# Side-chain changes in an antibody Fv directed at the pilin ComGF

The target is the competence type IV pilus minor pilin ComGF of Staphylococcus simulans, possibly a single domain of it: PLFKSVKTVNKHMDDASLCHYEFFAQDISREIKHIPIDKINVSNRRITLQEDSKQTAYIFSNRKIYKNINSRGNITLIQDISDFKVTKIDDKYLKVEMTLIENEEKYYKVLYL

The starting binder is an antibody Fv: VH: EVQLVESGGGLVQPGGSLRLSCAASGFTYPIQVMHWVRQAPGKGLEWVGWIDAVIGKTDYADSVKGRFTISADTSKNTAYLQMNSLRAEDTAVYYCAREEGNNTYWGQGTLVTVSS VL: DIQMTQSPSSLSASVGDRVTITCRASQDIYSNLAWYQQKPGKAPKLLIYSADKLQSGVPSRFSGSGSGTDFTLTISSLQPEDFATYYCQQDYEPPYTFGQGTKVEIK

This is the structural model for those sequences.
């Protein structure tokens, strides 16, 4: 169902950019899946997931999203992002909005977690 | 209710040292990002530096780099500003500012006076 | 370093006036801009984050606009309690510089 009608108009991202977005979406969805909402700290600059001995952060900086685990190394997950907004909805789930830039075109993406 | 309280300000001679503290209370999460911002009498705001306790990174304004050091003790919810080799131009009210969600919370400020 | 230039440096206006303050960044900062209000003897208070997002508890007469290098804070109908100094700050990359400030005085 998801894959049926996403291809409509002439303003599609190229496959590589879409693949990077989908990797980010899968990665954060996987990490957040079993974490209580009160252990998730959010802002328009970052999402921090607090587990007992593990702290995972997704950090929006310098037009990129980096992943950091326990203050060790930043791994770039996606780049060419002009905007990043995170809203905690009803203390139940997250709405993640981002604007991707490809060939001077803007693509708006929404992810619910 | 969230609160930030700066302490450690005072009068110090040029070349001296001073350590400021910023104690946080009432926040849901341990310290993540803490800024120091100063304001000389009658002047505008000047960003001094920050610590990102999540990734263990600090950065400083050029005017204080090499002389000031920011640290945090996340178990005490407290950030520190160690000021060395103080100069007259460092005279200011020093604020700590903490990011929590999309808000930035500020302490009341503590006055540092560097004078002979 | 990213330089933030505010204008005007000061202004006088009457209660009910529409007030506009501008802030220009020396390079593209996208939407990474905050606006602060500071009253004498008090710490700054965050009004607008991400260029155009109104902080909780801030009256709706305040609004922000702009992206890239040019940003505007607007007070749609100036009130007596809006007598203050206003600062923009870029939060795109360190050092997170402030504008020089704009002092708003009530006539």

The site spans several target strands and adjoining loops, including the polar stretch from Asn41 to Arg46 and the surface around Asn68. Binder residues are marked HC (heavy chain) or LC (light chain) and numbered sequentially along each chain; unmarked residues are the target's. All structures and outcomes here are computed, and none has been measured experimentally.

## Variant 1: HC p.Gln32Glu

HC Gln32, in CDR-H1, hydrogen-bonds to Asn41 and rests against it and Thr48. With glutamate in its place, the Fv is predicted to bind about as tightly as the starting design, which is retained. The similarly shaped acid hydrogen-bonds to both residues, while HC Asn102 loses its hold on Ser43 and Asn44, so gains and losses may cancel.

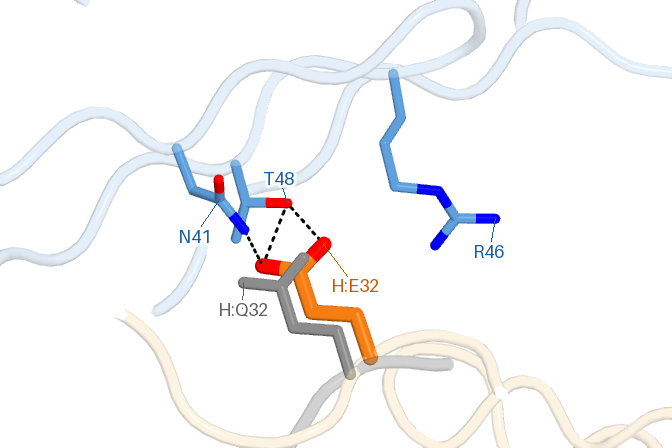
HC p.Gln32Glu near Asn41, Arg46 and Thr48, with the old side chain gray, the new one orange and target residues blue. In every panel, a dashed line is a polar contact in that particular model; a bond that most other predictions lack is treated as absent in the text.

## Variant 2: HC p.Ile55Leu

HC Ile55, in CDR-H2, lies against Asn68. With leucine, predicted affinity rises, and this becomes the best design so far. HC Leu55 contacts Ile59, Tyr66 and Asn74, with a backbone hydrogen bond to the last. HC Val54 and HC Lys57 also gain packing, although HC Tyr29 loses Ile40 and Lys88. Branching farther from the backbone probably suits this partly hydrophobic patch.

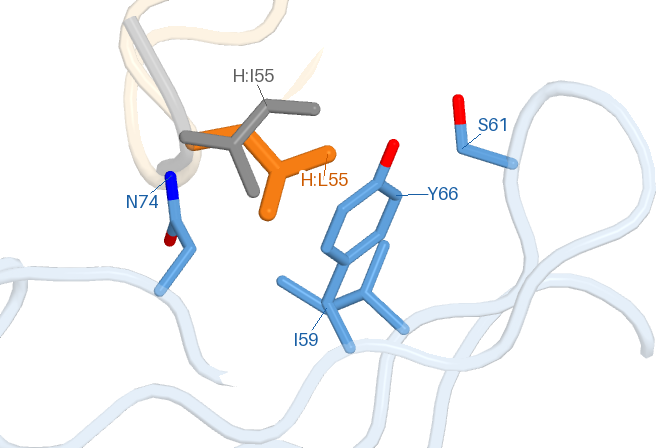
HC p.Ile55Leu near Ile59, Tyr66 and Asn74, with the old binder superposed on the new pose.

## Variant 3: HC p.Asp52Glu + LC p.Asp91Leu

HC Asp52 forms a salt bridge with Arg46, and LC Asp91, in CDR-L3, forms one with Arg45. With both changes, modelled binding comes out stronger, and the pair is carried forward. HC Glu52 keeps its bridge, while LC Leu91 finds no stable partner. New hydrogen bonds join LC Ser31 to Asp83 and LC Tyr92 to Arg63. The lost bridge seems dispensable, but neither change can be credited alone.

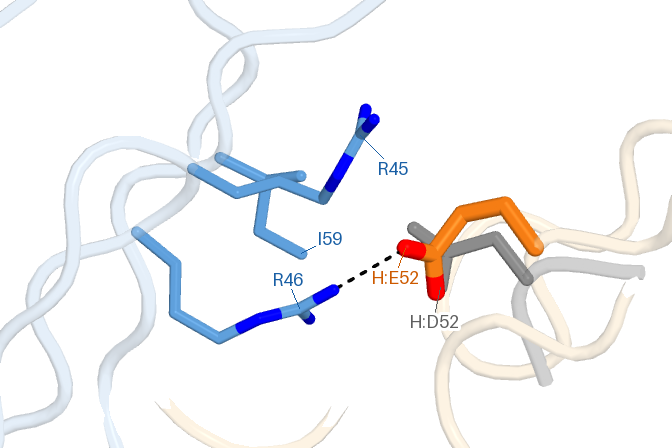
HC p.Asp52Glu with Arg45, Arg46 and Ile59.

## Variant 4: HC p.Val54Leu + HC p.Leu55Ile

HC Val54 touches Ile59 and Asn68, beside HC Leu55 on its patch. The double variant is a looser predicted binder than the best design so far and is set aside. HC Leu54 retains Ile59, but HC Ile55 loses that contact and the backbone bond to Asn74, and HC Lys57 leaves Tyr66. The loop appears sensitive to shape even when it stays hydrophobic.

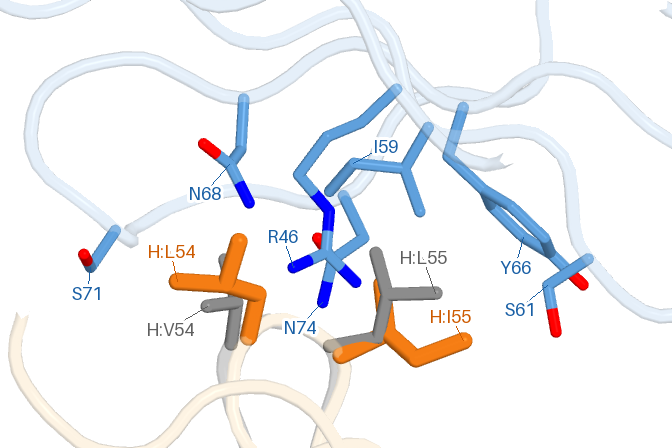
HC p.Val54Leu + HC p.Leu55Ile among Ile59, Tyr66, Asn68 and Asn74.

## Variant 5: LC p.Tyr30Arg + LC p.Ser31Ala

In CDR-L1, LC Tyr30 lies against Ser82, Ile101 and Lys106, and LC Ser31 hydrogen-bonds to Asp83. With these changes, computed affinity falls, and neither is kept. LC Arg30 reaches Asp83, Thr99 and Tyr108 instead, and alanine has no hydroxyl to offer Asp83. Losing the ring, the hydroxyl or both may explain the decline.

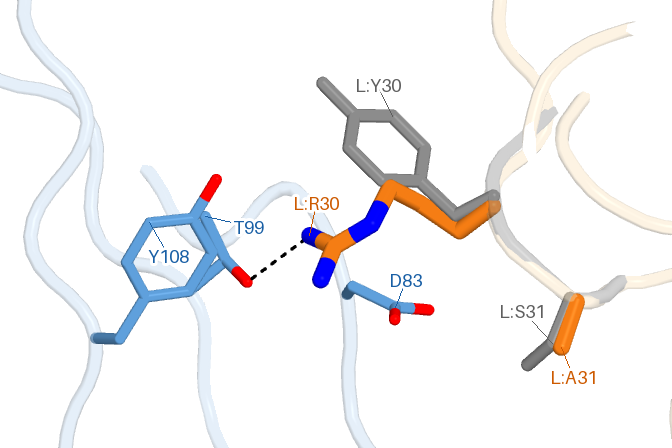
LC p.Tyr30Arg + LC p.Ser31Ala near Asp83, Thr99 and Tyr108, with the old binder superposed on the new pose.

## Variant 6: HC p.Asn102Phe + LC p.Ser31Glu

HC Asn102, in CDR-H3, sits against Ser43 and hydrogen-bonds to the Asn44 backbone; LC Ser31 bonds to Asp83. Predicted binding comes out far weaker, and the variant is dropped. No reliable complex emerges, so contacts cannot explain the result. Phenylalanine cannot make the side-chain hydrogen bond, and glutamate could repel Asp83.

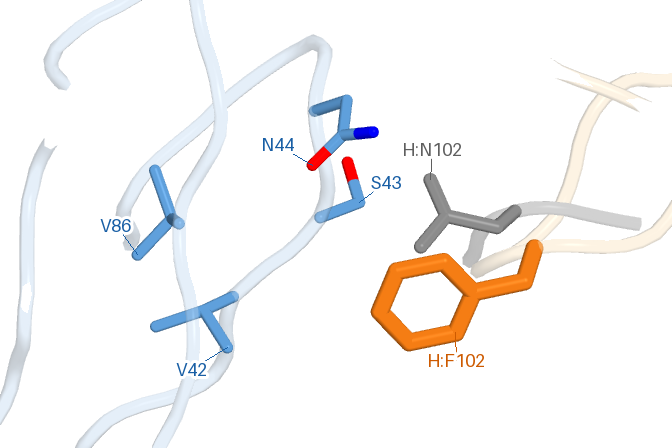
HC p.Asn102Phe near Ser43 and Asn44, superposed on the earlier design's pose.

## Variant 7: LC p.Asp28Glu

LC Asp28 only grazes Lys106. The glutamate variant is expected to bind about as tightly as the best design so far, which stands. The longer acid finds no lasting partner, suggesting that extra reach offers little at this edge of the interface.

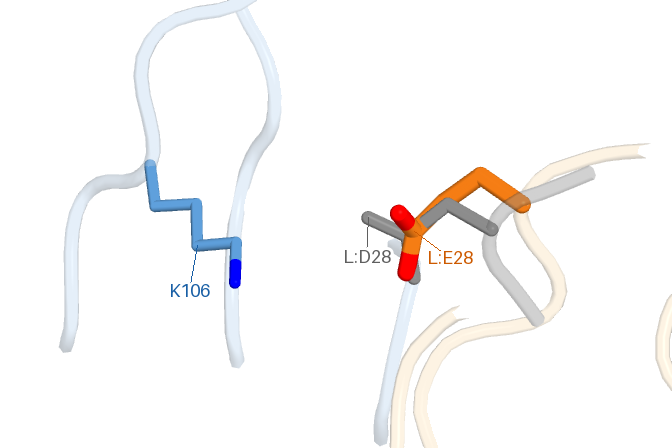
LC p.Asp28Glu and Lys106.

## Variant 8: HC p.Val54Pro + LC p.Tyr30Phe

HC Val54 rests on Ile59 and Asn68, and LC Tyr30 on Ser82, Ile101 and Lys106. With both replaced, predicted affinity falls steeply, and the pair is discarded. The binder's placement is too uncertain to read contacts from. Proline may distort CDR-H2, or the tyrosine hydroxyl may be missed.

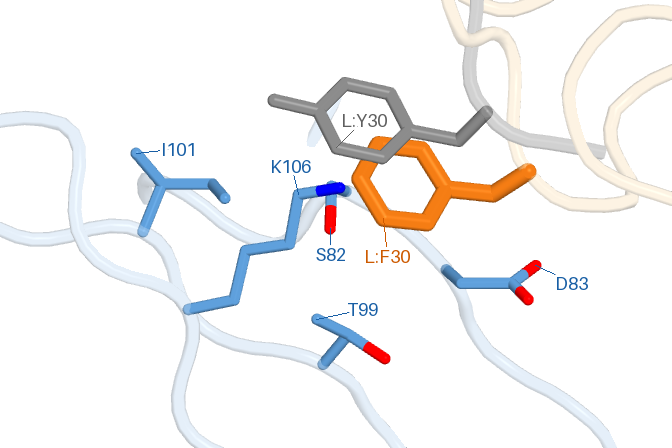
LC p.Tyr30Phe with Ser82, Thr99, Ile101 and Lys106.

## Variant 9: HC p.Tyr29Glu + HC p.Leu55Phe

HC Tyr29 packs and hydrogen-bonds with Asn41, while HC Leu55 covers Ile59, Tyr66 and Asn74. Modelled binding comes out much weaker, so both original residues stay. HC Glu29 scarcely reaches Asn41. HC Phe55 meets the same partners as leucine but lacks the backbone bond, and HC Val54 and HC Lys57 lose packing. The ring may push its neighbors away, though either change could be responsible.

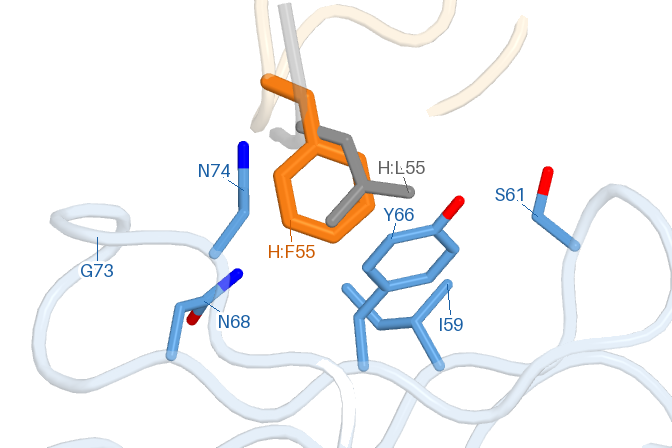
HC p.Leu55Phe with Ile59, Tyr66, Asn68 and Asn74.

## Variant 10: HC p.Leu55Ile

HC Leu55, which contacts Ile59, Tyr66 and Asn74, is here changed alone. The result is a looser predicted binder, and leucine is retained. As in variant 4, isoleucine loses Ile59 and the backbone bond to Asn74. Since the two side chains are isomers, the preference probably reflects shape.

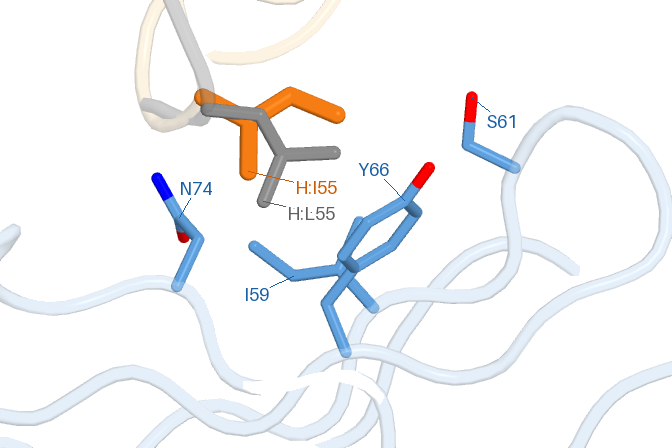
HC p.Leu55Ile with Ile59, Tyr66 and Asn74.

## Variant 11: HC p.Leu55Trp + HC p.Asn102Tyr

HC Leu55 occupies the Ile59 and Tyr66 patch, and HC Asn102 holds Ser43 and the Asn44 backbone. With aromatics at both positions, computed affinity drops sharply, and neither is adopted. There is no trustworthy model of the complex. Crowding at either site is plausible, in line with variants 6 and 9.

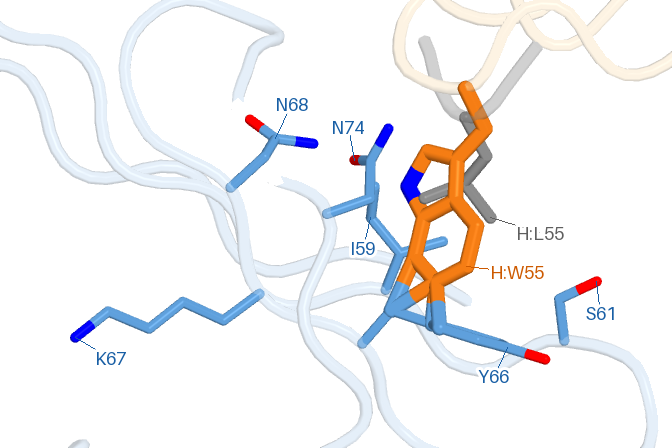
HC p.Leu55Trp near Ile59, Tyr66, Asn68 and Asn74.

## Variant 12: HC p.Gly101Gln + HC p.Asn102Asp

HC Gly101 brushes Ser43, next to the bond from HC Asn102 to the Asn44 backbone. Predicted binding comes out far weaker, and the variant is rejected. Its binding arrangement remains unresolved. The loop may need glycine's flexibility, or the hydrogen-bond donor that asparagine has and aspartate lacks.

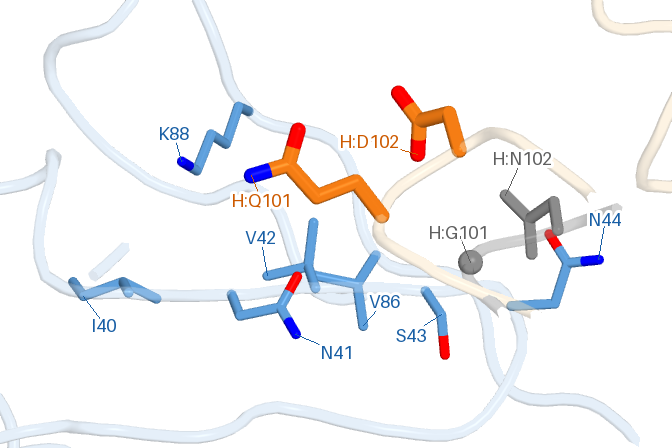
HC p.Gly101Gln + HC p.Asn102Asp beside Val42, Ser43 and Asn44.

## Variant 13: HC p.Gln32Gly

HC Gln32 now packs and hydrogen-bonds with Arg46. The glycine variant is modelled as a looser binder and is not kept. It hardly touches Arg46, and contacts with Asn68 and Arg63 lapse elsewhere. A side chain long enough to engage the arginine seems useful.

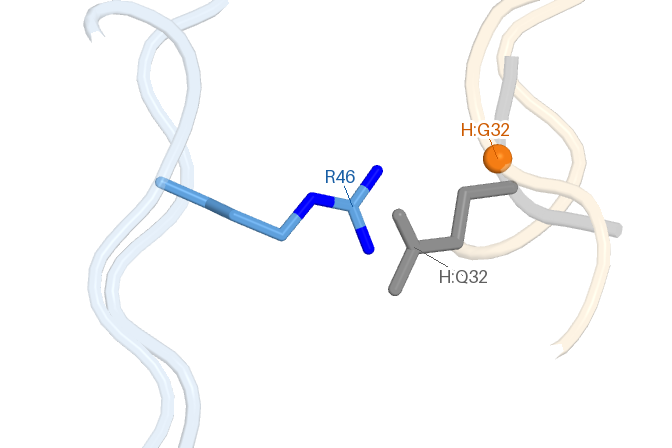
HC p.Gln32Gly and Arg46.

## Variant 14: HC p.Tyr29Arg + HC p.Gln32Glu + LC p.Asn32Trp

HC Tyr29 hydrogen-bonds to Asn41, HC Gln32 to Arg46, and LC Asn32 to the Ser82 backbone. With all three changed, predicted affinity rises, giving a new best design so far.

HC Arg29 keeps only packing with Asn41, and HC Glu32 forms a salt bridge with Arg46. LC Trp32 spreads over Asn44, Arg45 and Phe60 and hydrogen-bonds to Asp83, a fitting use of a broad ring with a polar NH. The tryptophan and the bridge are plausible contributors, but neither is isolated. HC p.Gln32Glu alone made little difference in variant 1, where it engaged Asn41 and Thr48 instead.

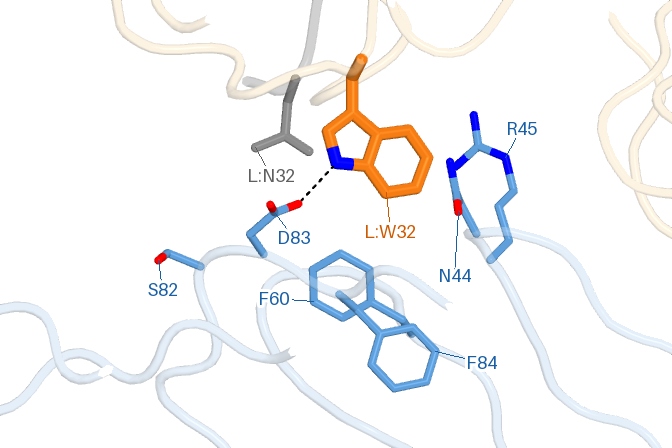
LC p.Asn32Trp with Asn44, Arg45, Phe60 and Asp83.

## Variant 15: HC p.Glu99Tyr + LC p.Tyr30Met

HC Glu99 forms a salt bridge with Arg45. LC Tyr30 now hydrogen-bonds to Ser82 and Lys106 and lies against Asp83 and Thr99. Computed binding comes out much weaker, and the pair is abandoned. No dependable structure shows why, but the changes remove both a complementary charge and a hydrogen-bonding ring.

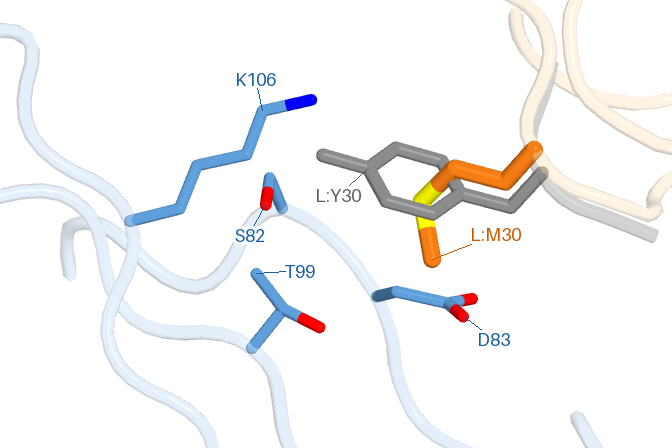
LC p.Tyr30Met near Ser82, Asp83, Thr99 and Lys106, superposed on the earlier design's pose.

## Variant 16: LC p.Asp28Ser + LC p.Tyr96Val

LC Asp28 now forms a salt bridge with Lys106, and LC Tyr96 lightly touches Arg45. This variant is a looser predicted binder and is not adopted. Neither replacement holds a target contact. HC Glu32 also trades its Arg46 bridge for Ser43 and Arg45, and HC Trp50 leaves Arg45. The loss may therefore be partly indirect, with LC Tyr96 perhaps supporting nearby side chains.

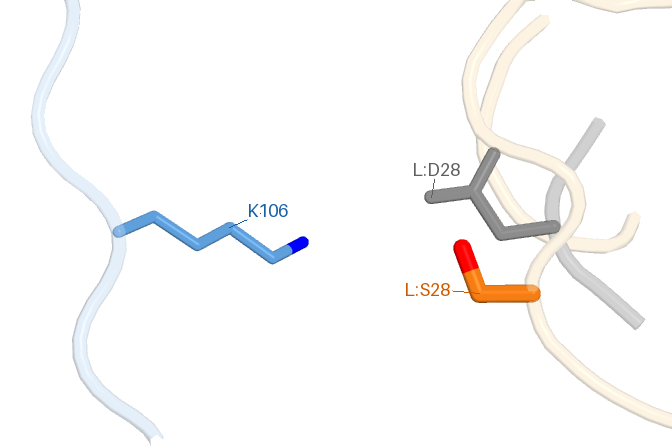
LC p.Asp28Ser and Lys106.

## What ComGF wants from a binder

The best design overall is variant 14, which has a confidently modelled interface and is predicted to bind far better than the start. It carries HC p.Tyr29Arg + HC p.Gln32Glu + HC p.Asp52Glu + HC p.Ile55Leu + LC p.Asn32Trp + LC p.Asp91Leu.

Its sequence is: VH: EVQLVESGGGLVQPGGSLRLSCAASGFTRPIEVMHWVRQAPGKGLEWVGWIEAVLGKTDYADSVKGRFTISADTSKNTAYLQMNSLRAEDTAVYYCAREEGNNTYWGQGTLVTVSS VL: DIQMTQSPSSLSASVGDRVTITCRASQDIYSWLAWYQQKPGKAPKLLIYSADKLQSGVPSRFSGSGSGTDFTLTISSLQPEDFATYYCQQLYEPPYTFGQGTKVEIK

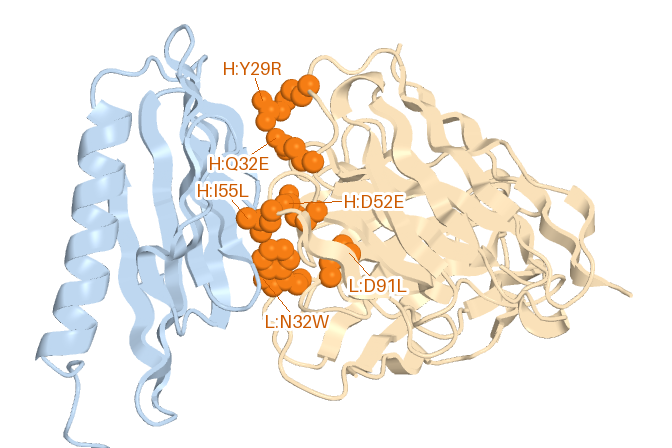
The final complex, with the target pale blue, the binder pale orange and side chains that differ from the start as orange spheres.

The predictions favor acids facing the target's basic residues: HC Glu32 and HC Glu52 at Arg46, HC Glu99 at Arg45, LC Asp28 at Lys106 and LC Glu93 at Arg63. Not every bridge is needed, as LC Leu91 shows. Aromatics carry much of the packing, with HC Trp50 and LC Trp32 against Arg45 and LC Tyr30 at Ser82 and Asp83. The Ile59 and Tyr66 patch favors modest aliphatic side chains, HC Val54 and especially HC Leu55, whose benefit is the only one isolated by a single change.

The predictions argue against isoleucine at HC 55 and glycine at HC 32. More tentatively, since the evidence comes from paired changes, they disfavor aromatics at HC 55, proline at HC 54, and replacing HC Glu99, LC Tyr30 or the compact HC Gly101 and HC Asn102 beside Ser43 and Asn44.